Substitutions at the interface of a nanobody designed against Pseudovibrio acylphosphatase

The target was an acylphosphatase from Pseudovibrio, a small enzyme of a family that hydrolyzes acyl phosphates. The site comprised a helical face, where charged and hydrophobic side chains lie together, and the strands beside it. All structures and binding effects described here were computed, and none was measured.

Target sequence: MKTSHFSISGLVQGVGYRAWLHRKAELLGVSGWCKNREDGSVEVVVTGEQEKVDALLMAVQKGPSGASVKSVSLLEKVPDEVGPFRVEY

Starting sequence of the 120-residue nanobody: EVQLVESGGGVVQPGGSLRLSCAASGFTFSDYINSWVRQAPGKGPEWVSSISGRGGATYYADSVKGRFTISRDNSKNTLYLQMNSLRPEDTALYYCAREWLRGFIYSDKSSQGTLVTVSS

Predicted starting complex, target first:
Amino acid sequence: MKTSHFSISGLVQGVGYRAWLHRKAELLGVSGWCKNREDGSVEVVVTGEQEKVDALLMAVQKGPSGASVKSVSLLEKVPDEVGPFRVEY
Amino acid sequence: EVQLVESGGGVVQPGGSLRLSCAASGFTFSDYINSWVRQAPGKGPEWVSSISGRGGATYYADSVKGRFTISRDNSKNTLYLQMNSLRPEDTALYYCAREWLRGFIYSDKSSQGTLVTVSS
Repeated sequence: MKTSHFSISGLVQGVGYRAWLHRKAELLGVSGWCKNREDGSVEVVVTGEQEKVDALLMAVQKGPSGASVKSVSLLEKVPDEVGPFRVEY
Repeated sequence: EVQLVESGGGVVQPGGSLRLSCAASGFTFSDYINSWVRQAPGKGPEWVSSISGRGGATYYADSVKGRFTISRDNSKNTLYLQMNSLRPEDTALYYCAREWLRGFIYSDKSSQGTLVTVSS
């Protein structure tokens, strides 16, 4: 199991990013959450099988059409997440 | 201490091929995404390709897709980049990096790189 905590910067709010991410996480079978931050970024925690987490991490760098990802930055370690991936507000 | 050491660069003519290697040490290699990044003279870093920790997923910049192949041998702690159909615009210093492509947050990239020059 691998847990990753990261921030996605760029044109990533108001473009369906969190809905797209939720669907990707469901298809990959990973747990966690994502949340819009006041600075315009999307914060994400993901827990799952290493290859599934790695696949998600590579996918988020492109995001959905309409998004423009400028950077993906690792954040501090956090506890493993369980249950379905969720969008937080 | 995390170390990433590139090799395999050289001078080739357009249309030629090279295979780059990156020897990793100081960490559990198979736990990390690994990437190739290049920097042409006078330009900023450009992401080239990434591979998942166990090698099950690969991803390429559009500029190299179909010509370059990333791979890894976790038993040898080594990352590879097979570069075919090389063009003058591929001329750059090539680095391997642990983890993320965009917004490099920390110095897990080698300080030296391996130089690839494509010219007639």

Residues are numbered sequentially along each chain, without an antibody scheme. In the starting model, binder Ile33 rested against Asp54, Leu57 and Met58 of the target helix, and the binder loop from Ser52 to Gly56 hydrogen-bonded to target Glu51 and Asp54. Each variant was made from and compared with the reference, meaning the best design up to that point.

G103S was predicted to leave binding essentially unchanged. Binder Gly103 had only grazed target Ser71, whereas serine formed a hydrogen bond to the backbone of target Val72. The bond brought no evident benefit, and the starting design remained the reference.

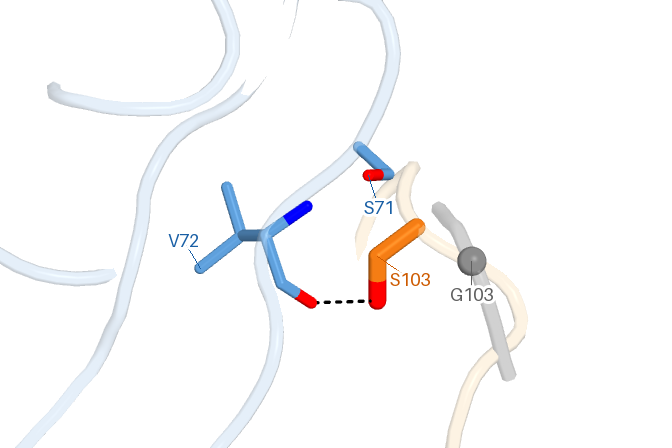
G103S near target Ser71 and Val72, with the old side chain in gray, the new in orange and target residues in blue. Dashes in these pictures mark polar contacts in a single prediction; the text follows the consensus of the predictions, so the two can differ.

R54S was disfavored by the calculation and was not kept. Binder Arg54 had lain against target Glu51 and hydrogen-bonded to it through the backbone, but the serine variant could not be placed reliably. A long, positive side chain may suit this acidic neighbor better than a short, neutral one.

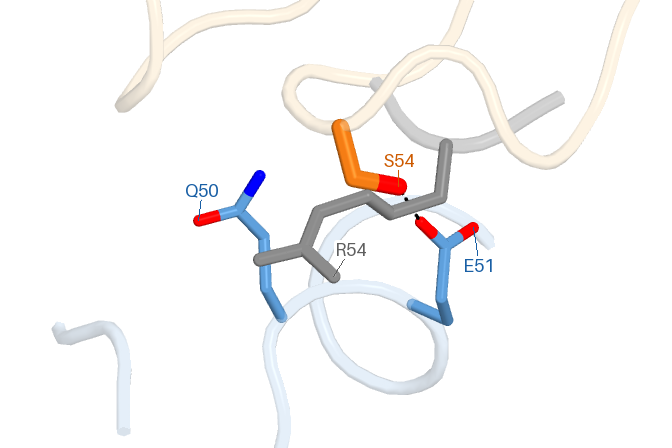
R54S beside target Gln50 and Glu51.

S30D+S52I was predicted to impair binding severely. In the reference, the backbone of binder Ser30 bonded to target Gln50, while binder Ser52 hydrogen-bonded to target Glu51 and sat against Asp54. Isoleucine lacks the hydroxyl for such a bond, but the rejected pair yielded no dependable model, and its two effects could not be separated.

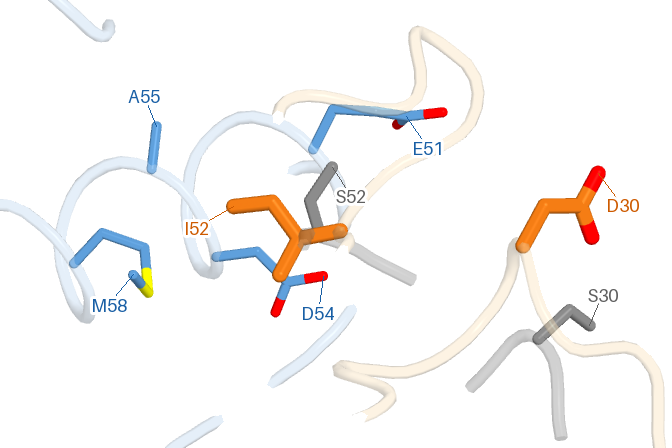
S30D+S52I with target Glu51, Asp54, Ala55 and Met58.

Y59D was expected to help, and the variant became the reference. Binder Tyr59 had made only marginal contact with target Met58 and Lys62. Aspartate settled against Lys62 in a salt bridge, and binder Trp47 also came into contact with that lysine. Replacing a loosely engaged ring with a complementary charge probably accounted for the gain.

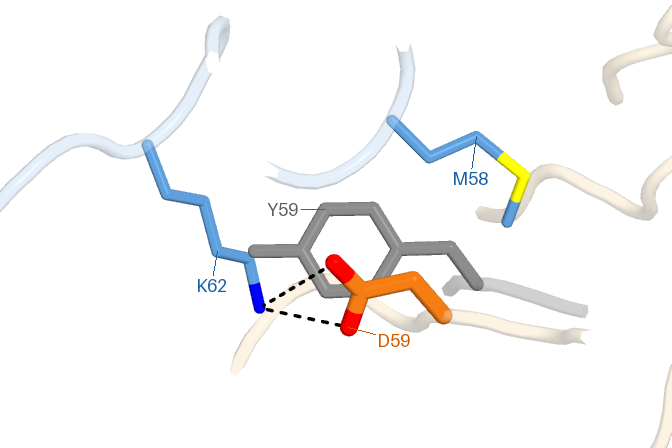
Y59D beside target Met58 and Lys62.

The calculation strongly disfavored G53F, so glycine was retained. The backbone of binder Gly53 had hydrogen-bonded to target Asp54, and with phenylalanine the binding arrangement became uncertain. The loop probably approached the helix too closely to accommodate a ring, or needed the conformational freedom of glycine.

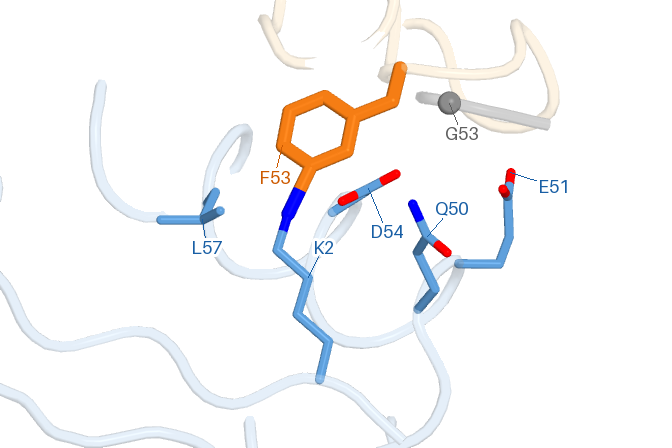
G53F among target Lys2, Gln50, Glu51, Asp54 and Leu57.

L101F+F104V was expected neither to help nor to hurt. Binder Leu101 had contacted target Val72, whereas phenylalanine lay against target Leu57 and Gln61. Binder Val104 took up contact with Val72, where Phe104 had lacked a consistent partner. Hydrophobic contact seemed merely to have been redistributed, and the pair was not carried forward.

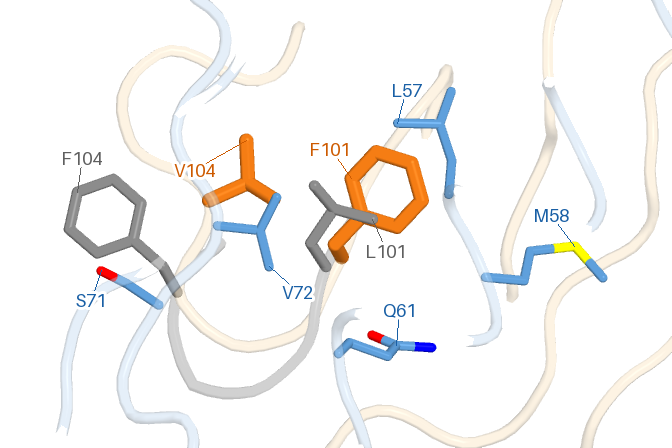
L101F+F104V with target Leu57, Gln61 and Val72.

R54S, now made in the reference carrying Asp59, was predicted to impair binding greatly and was again set aside. Serine still touched and hydrogen-bonded to target Glu51, but the backbone bond made by Arg54 was absent and the wider interface shifted. Binder Ile33 and Ser50 lost contact with target Met58, and binder Trp47 with target Lys62. New contacts, from binder Ala57, Glu99 and Arg102 to target Met58, Lys2 and Val72 respectively, apparently did not compensate.

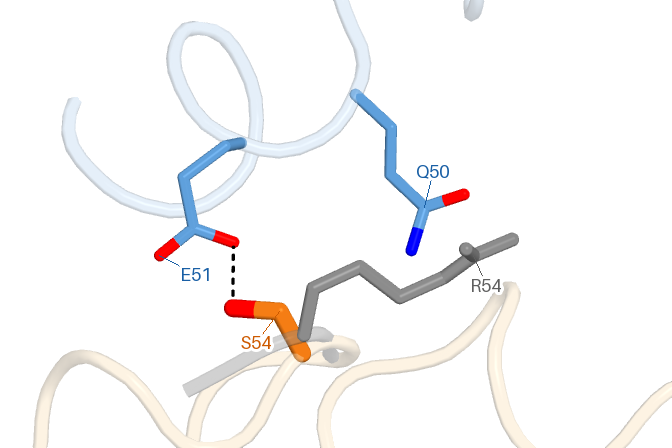
R54S shown with target Gln50 and Glu51.

G55R+D59N was heavily disfavored by the calculation and was discarded. Binder Gly55 had lain just within reach of target Glu51, and binder Asp59 had paired with target Lys62. Asparagine cannot form that salt bridge, and arginine may have disturbed the loop, but without a reliable structure or separate variants the cause remained open.

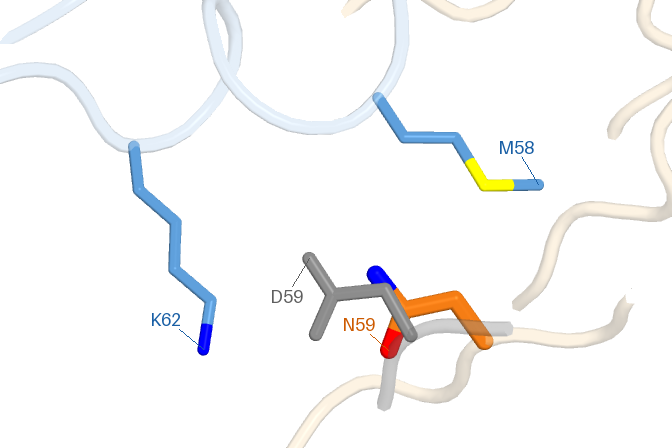
The D59N substitution of this pair, beside target Met58 and Lys62.

S50G made no appreciable difference to predicted binding, and the reference stood. Binder Ser50 had rested on target Met58, which glycine scarcely reached, suggesting that this small contact contributed little.

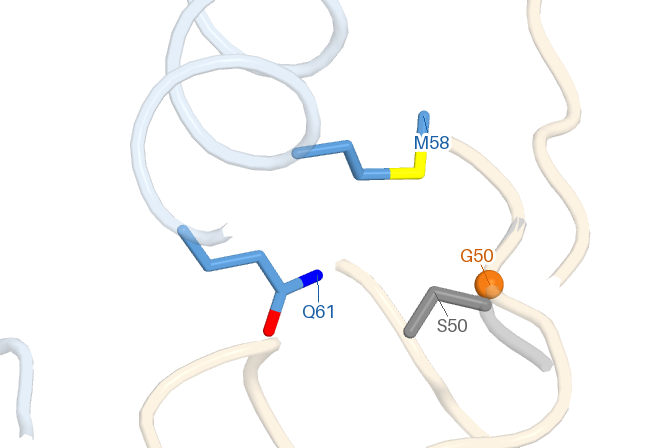
S50G near target Met58 and Gln61.

A57Y was predicted to improve binding and joined Y59D in the reference. Binder Ala57 had touched only target Ala55. Tyrosine kept that contact, extended to target Leu28 and Glu51, and hydrogen-bonded to target Lys52, while binder Gly53 gained a backbone bond to Glu51. A broad ring with a polar tip appeared well matched to this partly hydrophobic, partly charged surface.

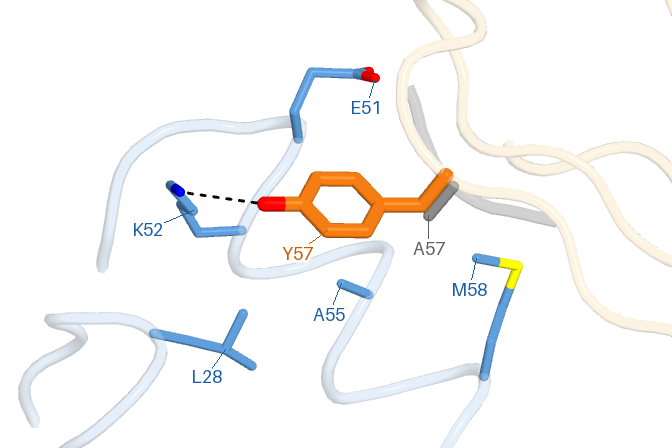
A57Y among target Leu28, Glu51, Lys52, Ala55 and Met58.

G55I+E99P was expected to hurt considerably and was not adopted. In this reference, binder Gly55 made a backbone hydrogen bond to target Glu51, and binder Glu99 brushed target Leu74. No trustworthy arrangement emerged for the variant. Branched isoleucine and cyclic proline both restrict the backbone, so either could have distorted its loop.

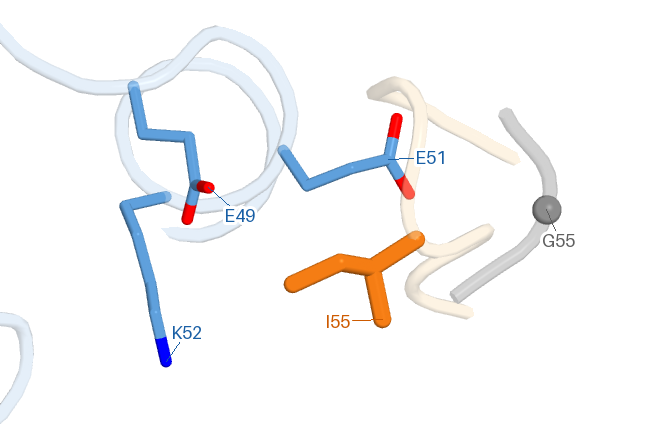
G55I near target Glu49, Glu51 and Lys52, with the variant superimposed on the earlier design's pose.

The calculation disfavored S52T, and serine stayed. Like binder Ser52, threonine hydrogen-bonded to target Glu51 and lay against target Asp54. However, the bonds from binder Gly53 to target Asp54 and from binder Tyr57 to target Lys52 disappeared. The extra methyl group may have displaced its neighbors in a tightly fitted loop.

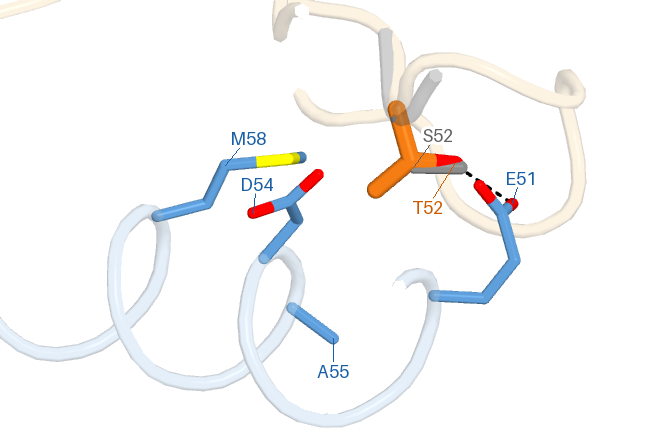
S52T with target Glu51, Asp54, Ala55 and Met58.

S30G was roughly neutral in the calculation and was not retained. Binder residue 30 bonded to target Gln50 through its backbone in both forms, which plausibly made the serine side chain dispensable.

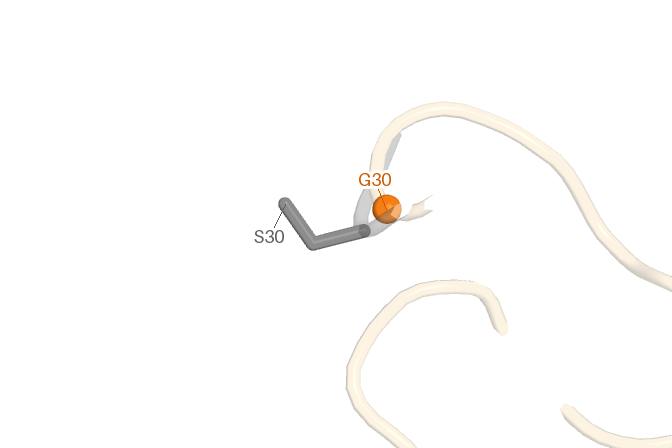
S30G, with no target residue near enough to be drawn.

S52I+D59Y was predicted to impair binding sharply, leaving the reference unchanged. The pair removed both the hydroxyl with which binder Ser52 engaged target Glu51 and the charge with which binder Asp59 engaged target Lys62, and the complex could not be modelled with confidence. Earlier variants made both losses plausible causes, although their shares were unknown.

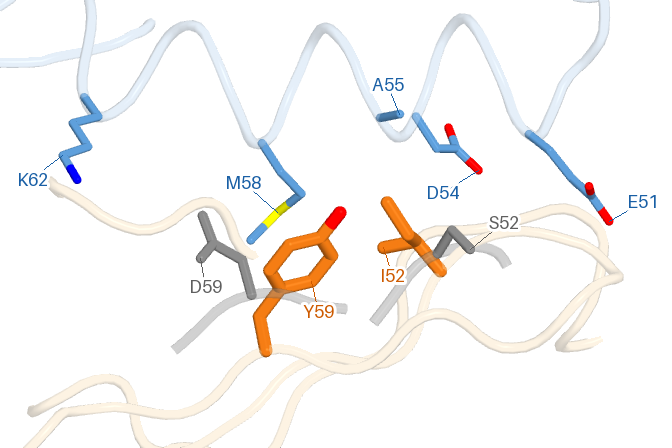
S52I+D59Y with target Glu51, Asp54, Met58 and Lys62.

F104D+I105F was expected to have little effect and was not taken forward. Neither original binder residue had held a persistent contact with the target. Asp104 only skimmed target Ser71, Val72 and Ser73, and Phe105 remained unengaged. Binder Arg102 gained a backbone hydrogen bond to target Gln61, without evident advantage.

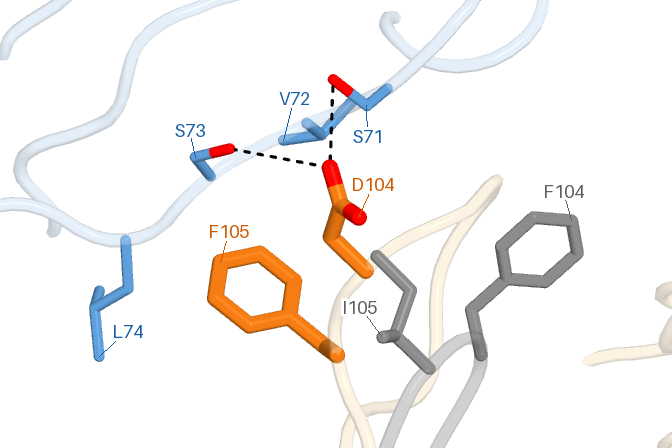
F104D+I105F beside target Ser71 to Leu74, with the old binder superimposed on the new pose.

N34M+F104N was favored by the calculation, and both substitutions entered the reference. Binder residue 34 had no stable target contact before or after. Unlike phenylalanine, binder Asn104 hydrogen-bonded to the backbone of target Val72, and the bond from binder Arg102 to target Gln61 appeared again. An amide may suit exposed strand backbone, but methionine could have acted indirectly within the nanobody, so neither substitution could be credited alone.

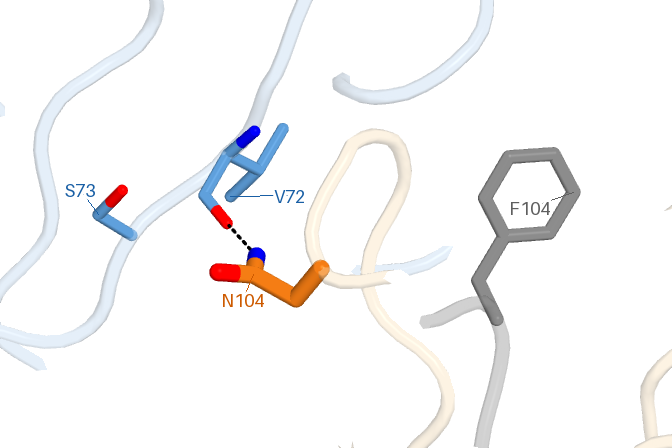
F104N beside target Val72 and Ser73, with the old binder superimposed on the new pose.

This last reference, N34M+A57Y+Y59D+F104N, was the best design of the series. It was predicted to bind far better than the starting design, and its interface was modelled with confidence.

Final nanobody sequence: EVQLVESGGGVVQPGGSLRLSCAASGFTFSDYIMSWVRQAPGKGPEWVSSISGRGGYTDYADSVKGRFTISRDNSKNTLYLQMNSLRPEDTALYYCAREWLRGNIYSDKSSQGTLVTVSS

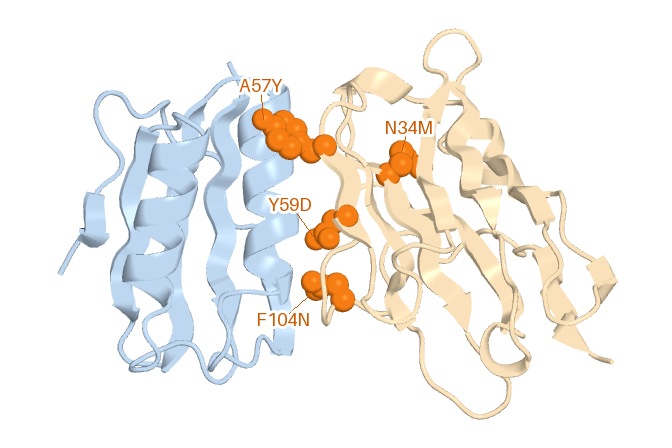
The whole final complex, with the target in pale blue, the binder in pale orange and side chains differing from the start as orange spheres.

Overall, the predictions favored a binder whose loop from residue 52 to 56 fitted closely around target Glu51 and Asp54, largely through backbone hydrogen bonds. They preferred a small serine at 52, glycine at 53 and arginine over serine at 54. Glycine at 55 also seemed worth keeping, although it was replaced only in pairs. The clearest predicted gains lay alongside this loop, with tyrosine at binder position 57 spanning target Leu28, Glu51, Lys52 and Ala55, and aspartate at 59 opposite target Lys62.

In the final model, binder Ile33 covered target Leu57 and Met58, binder Trp100 and Arg102 engaged target Gln61, and binder Leu101, Arg102 and Asn104 met the strand around target Val72. Asn104 was favored in combination with Met34, whereas the other substitutions from 101 to 105, like glycine at 30 or 50, changed little. The predictions therefore argued for added contact and complementary charge beside the loop at Glu51, and against introducing bulky or branched side chains within it, shortening binder Arg54 to serine, or giving up the negative charge at position 59.